# Swapping side chains on a minibinder for protocatechuate 3,4-dioxygenase

A tryptophan stands out on one strand of the target, the alpha subunit of protocatechuate 3,4-dioxygenase from Alphaproteobacteria. With a nearby phenylalanine it forms an aromatic patch, and our 64-residue starting binder lays its third helix across it. Every structure here is predicted, and every verdict on binding is computed from those structures rather than measured.

Target sequence: MTREPQKDGRLKETPSQTAGPYVHIGTAPQSIGREPLPNQPGPVAYDGADSITIEGVIYDGAGEPVRDAMVEFWGADAQGRTGEHGLFGRATSDFKTGEFRFQTVKPGQMKEGLAPRIDFLIFARGINLHLHTRIYFQEDQALVEADPELRRVAPKSRATLIAQRIDGGAKAAYRFDVNLQGENETVFFDV

Starting binder: EEYIEFDEAVEAAEKSKNYQEFFRKLKKIAPGISDYQGAAIYRAASDYLYYGIEPDAKRFRIRR

Each candidate makes two swaps in the best design so far and is compared with it.

## A39H and A40F

Q: Would A39H with A40F be a step backward for this binder?

A: Yes, predicted binding worsens. Both alanines sit on helix 3, A39 against target W74 and F88, and A40 against target T14. The histidine adds a hydrogen bond to target E72, and both new rings reach target L121, but binder Y36 loses its contact with W74. The added bulk may crowd the patch. The starting design stays.

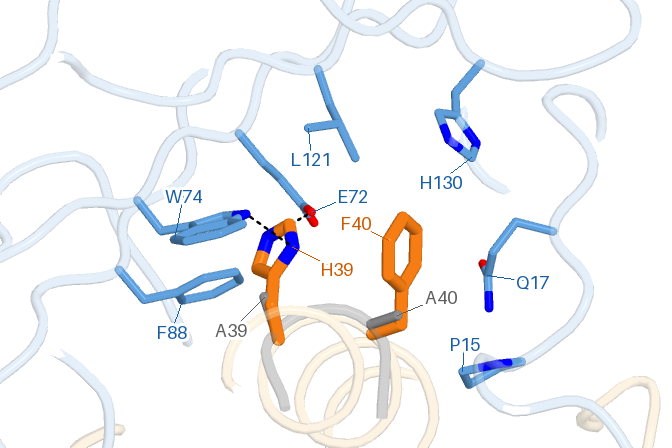
A39H and A40F near target E72, W74, F88 and L121, with old side chains in gray, new ones in orange and target residues in blue. The close-ups each come from a single predicted structure, whose polar contacts are dashed; some don't hold up in repeat predictions, and the text doesn't count them.

## Q20N and R59E

Q: In the model, do Q20N and R59E tighten or loosen the complex?

A: They loosen it greatly, leaving no reliable placement for the binder. On helix 2, Q20 lies against target E84 and H85 and hydrogen-bonds to the backbone of G86. Binder R59, on strand 2, only grazes the target. Asparagine may be too short to keep that bond, though the charge reversal could also matter. Neither swap is kept.

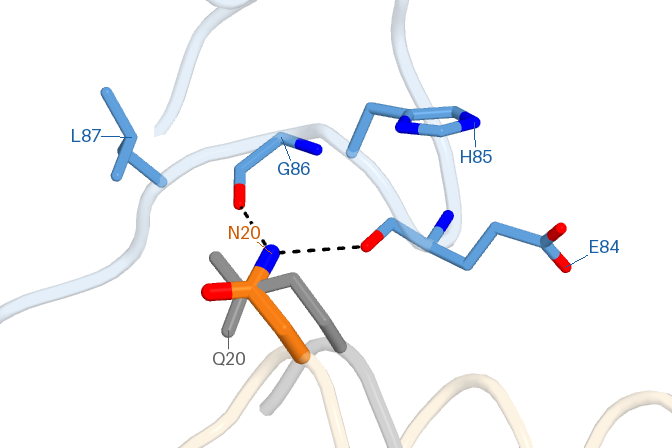
Q20N beside target E84, H85 and G86.

## S46T and Y50F

Q: Are S46T and Y50F likely to harm binding?

A: No, they are predicted to help. On helix 3, T46 keeps serine's contact with target P41, while F50 keeps target L37, Q40 and P41 and adds N39. Binder A13 and Y42 also gain hydrogen bonds with N39. Adding a methyl and removing a hydroxyl plausibly suits this loop's leucine and proline. Both swaps carry forward.

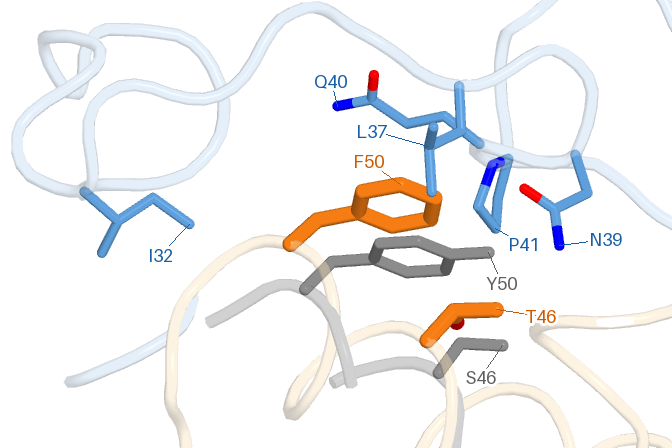
S46T and Y50F beside target L37, N39, Q40 and P41.

## Y19N and A39G

Q: If we introduce Y19N and A39G, should we expect improvement?

A: No, expect a steep decline. On helix 2, Y19 rests on target G86 and F88. Asparagine still touches F88 and bonds to its backbone, but has no ring to offer. Binder G39 loses target W74 and hardly reaches F88. Both swaps strip nonpolar surface from the aromatic patch, a likely reason for the drop, and both are discarded.

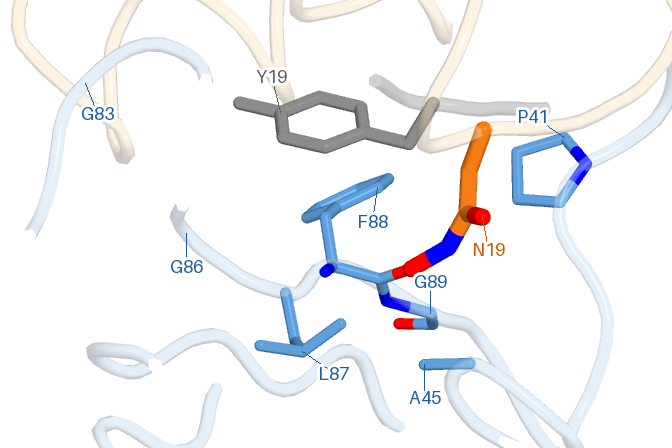
Y19N near target P41, G86 and F88.

## E1D and A39E

Q: Is the binder predicted to be worse after E1D and A39E?

A: Yes, much worse. The binder's first residue has no lasting target contact in either form. E39 still meets target W74 and F88, but brings a negative charge close to target E72, and the binder shifts. Repulsion is the likeliest explanation. The pair is dropped.

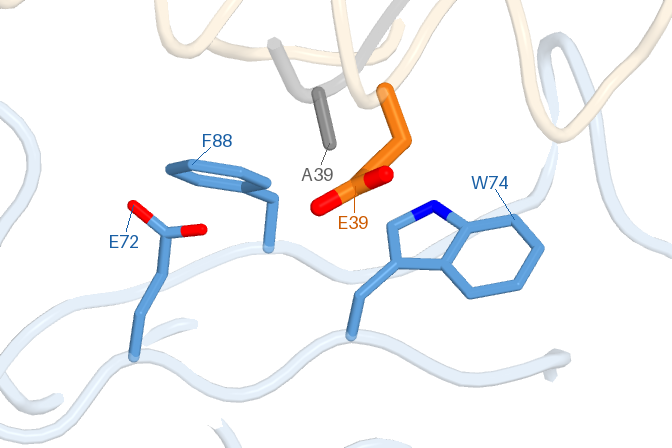
A39E beside target E72, W74 and F88.

## S16D and K17Q

Q: Would S16D with K17Q set the binder back?

A: Yes, computed binding weakens. In this binder loop, position 16 keeps its backbone hydrogen bond to target N39, and Q17 adds one where lysine only brushed past. However, the binder moves and its A13 loses its own bond to N39. This exchange does not clearly explain the decline. Neither swap stays.

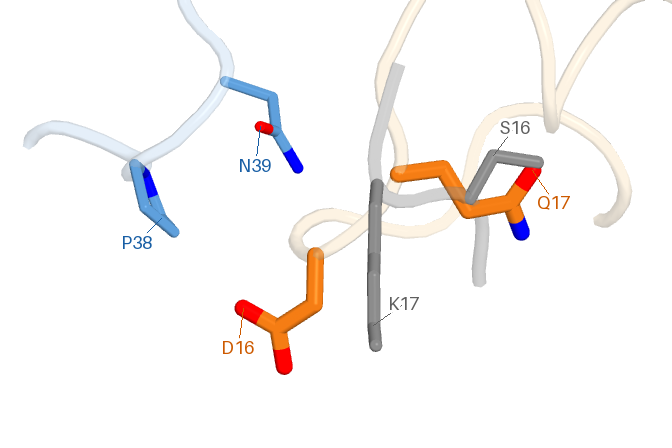
S16D and K17Q near target P38 and N39, with the old binder overlaid on the new pose.

## R24Y and Y42K

Q: Do R24Y and Y42K make the modelled complex tighter or looser?

A: Far looser, with no dependable pose. R24, on helix 2, only skims target E84. Y42, on helix 3, lies against target P41 and F88 and hydrogen-bonds to the backbone of N39. A charged, flexible lysine is probably a poor substitute for that ring, although the swaps are not tested separately. Both are dropped.

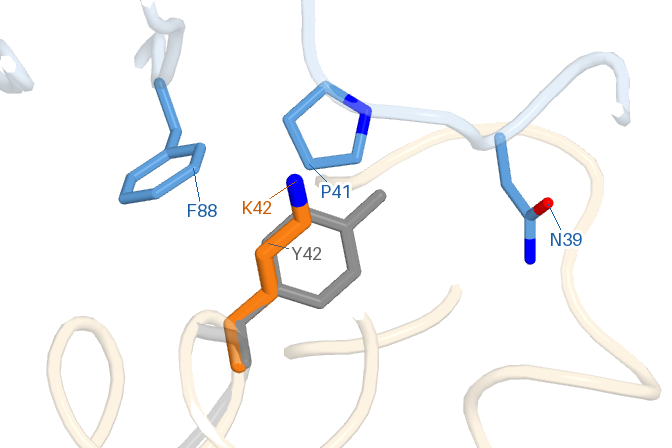
Y42K near target N39, P41 and F88, with the variant overlaid on the earlier design's pose.

## L49A and Y51R

Q: Are L49A and Y51R likely to hurt binding?

A: Yes, the predicted harm is large. Both are on helix 3, where position 49 makes no consistent target contact. Y51 touches target I25 and hydrogen-bonds to Q40. Arginine gives up both and sits near target R90, and the pose changes. Repulsion between the arginines may compound the lost packing. The best design so far stands.

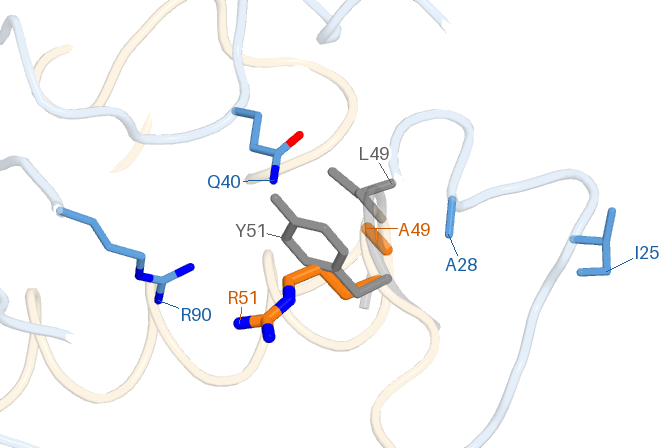
L49A and Y51R with target I25, Q40 and R90.

## A13L and A39P

Q: Should we expect A13L and A39P to improve the binder?

A: Yes, improvement is expected. L13, on helix 1, keeps the backbone hydrogen bond to target N39, and binder P39 stays against target W74 and F88. As the pose adjusts, binder D35 settles against target G83, binder Y36 trades target V191 for M110, and binder Y42 loses its bond to N39.

Proline often disrupts helices, but can be tolerated near their start, and its compact ring pairs well with aromatic faces. That may help here, though leucine could share the credit. Both swaps carry forward.

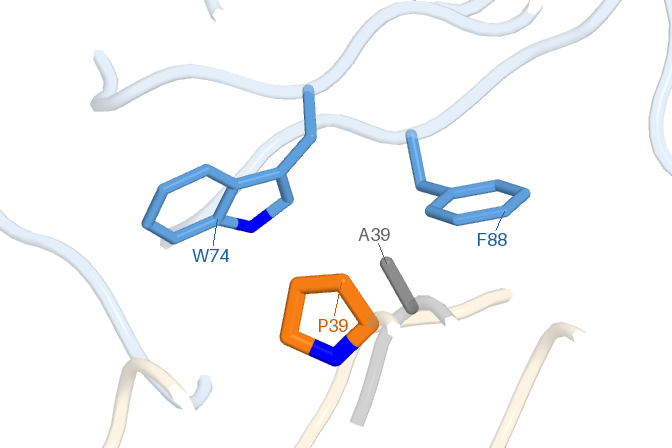
A39P beside target W74 and F88.

## E14K and D47N

Q: With E14K and D47N, is this a worse binder than the best design so far?

A: No, predicted binding is about the same. Position 14, on helix 1, grazes target N39 either way. On helix 3, D47N replaces a salt bridge to target R90 with hydrogen bonds to target Q17, Y22 and R90, which may offset the lost charge. With no gain, the pair is not kept.

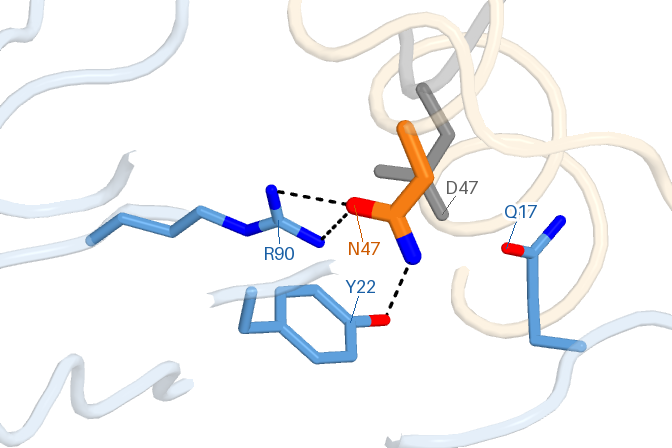
D47N among target Q17, Y22 and R90.

## L49Y and R63K

Q: Would L49Y with R63K be a step backward?

A: No, in the prediction it is more like standing still. Binder positions 49, on helix 3, and 63, in the tail, have no stable target contact before or after, which fits the neutral result. The design stays as it is.

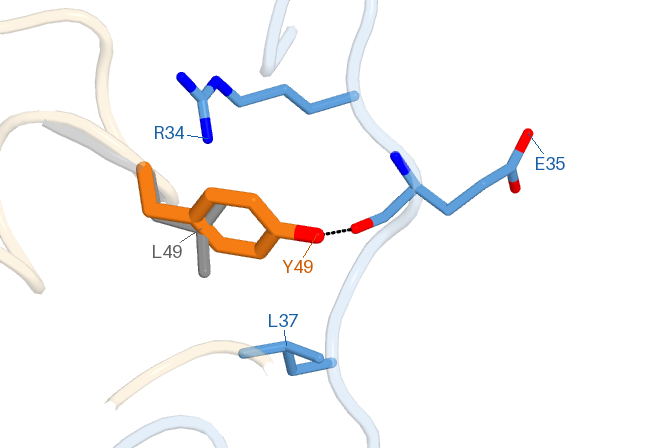
L49Y with target R34, E35 and L37.

## L13V and F50Y

Q: In the model, do L13V and F50Y tighten or loosen the complex?

A: They loosen it. Binder V13 loses the backbone hydrogen bond to target N39. Binder Y50 forms hydrogen bonds with target R34 and N39, but leaves P41 as the pose shifts. This echoes the earlier gain with phenylalanine, though a second swap clouds both comparisons. L13 and F50 remain.

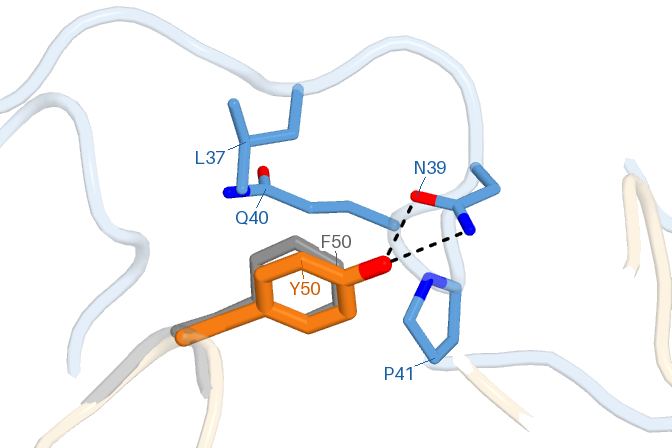
F50Y beside target L37, N39, Q40 and P41.

## Y19F and Y42W

Q: Are Y19F and Y42W likely to be harmful?

A: Yes, the predicted loss is severe, and no convincing complex emerges. Both binder tyrosines touch target F88, with Y19 also on G86 and Y42 on P41. The missing hydroxyl at 19 or the larger ring at 42 could be responsible, but without a pose the contacts cannot say. Both tyrosines stay.

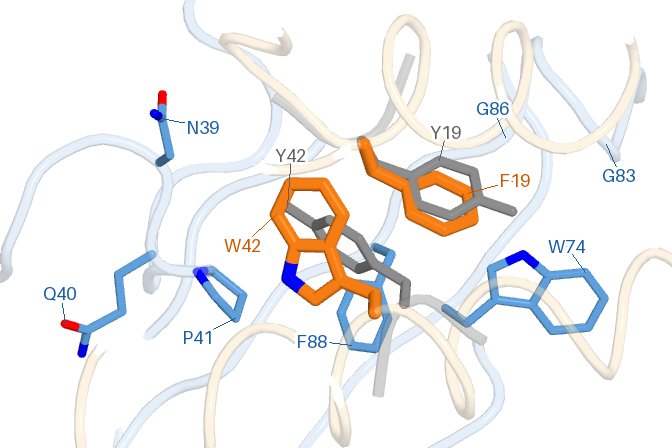
Y19F and Y42W near target P41, G86 and F88.

## R24E and Y42L

Q: If we introduce R24E and Y42L, should we expect a better binder?

A: No, expect a decline. Binder R24 now rests against target E84, which the like-charged glutamate scarcely touches. Binder L42 keeps target P41 and F88. In the shifted pose, binder K27 gains a salt bridge to E84, but binder S16, Y36 and F50 lose contacts with target N39, M110 and P41, respectively. Leucine may only partly fill tyrosine's place. Neither swap is kept.

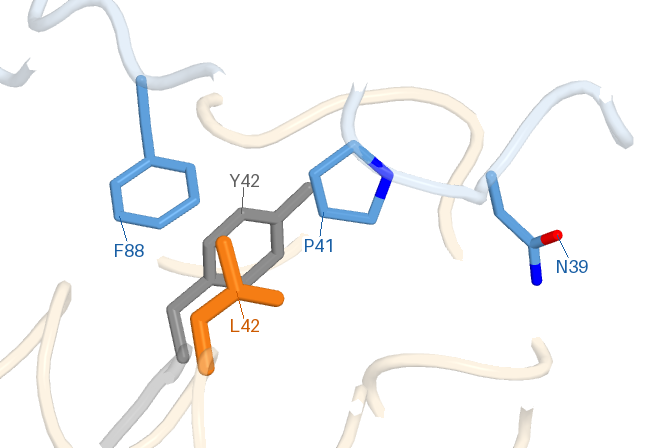
Y42L beside target N39, P41 and F88.

## K17E and R43Q

Q: Is the binder predicted to be worse after K17E and R43Q?

A: Yes, far worse, and its placement becomes uncertain. Loop residue K17 only brushes target N39, whereas R43, on helix 3, forms a salt bridge with target E72 and lies against F123. Shorter, neutral glutamine cannot make that bridge, so R43Q is the likelier cause. The pair is discarded.

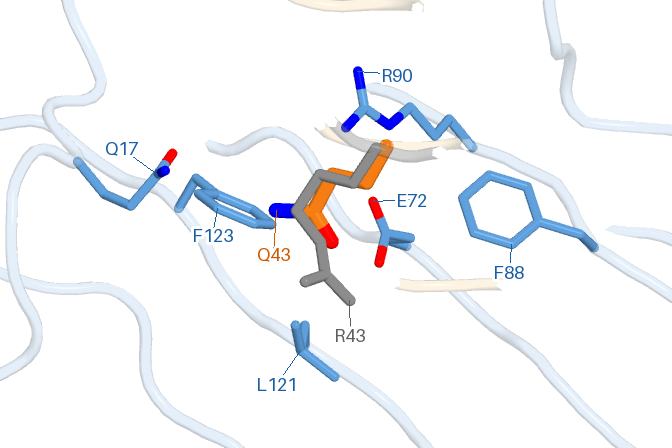
R43Q near target E72, R90 and F123, with the variant overlaid on the earlier design's pose.

## What this target wants

The best design overall carries A13L, A39P, S46T and Y50F, and is predicted to bind far better than the start.

Final binder: EEYIEFDEAVEALEKSKNYQEFFRKLKKIAPGISDYQGPAIYRAATDYLFYGIEPDAKRFRIRR

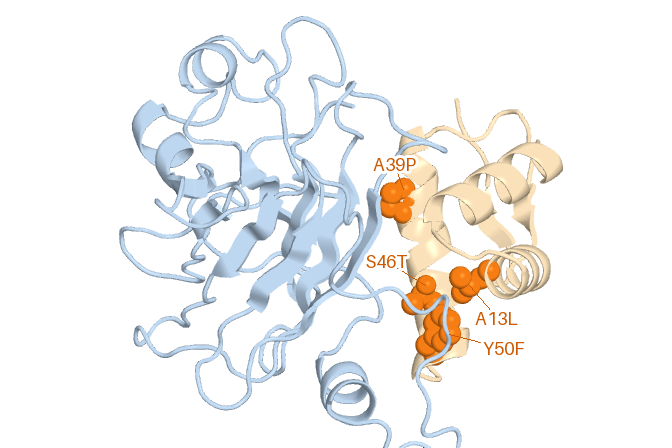
The final complex, with the target in pale blue, the binder in pale orange and the side chains changed from the start as orange spheres.

Helix 3 carries most of the modelled interface. Since swaps come in pairs, preferences at single positions are inferences. The predictions favor a compact nonpolar residue at binder position 39, proline or alanine, against target W74 and F88. They favor tyrosines at 19 and 42 around F88, and arginine at 43 facing target E72. Opposite target R90, either aspartate or asparagine appears to serve at 47.

Along the target loop from L37 to P41, they favor binder T46 and F50, with L13 bonding to target N39 through its backbone. Binder Q20 supplies polar reach to target G86, and binder Y51 a ring against target I25.

The predictions discourage glycine or bulky rings at binder position 39, acids near target E72 or E84, and added positive charge beside target R90. New hydrogen bonds alone are a poor guide, since several candidates gain them while predicted binding falls.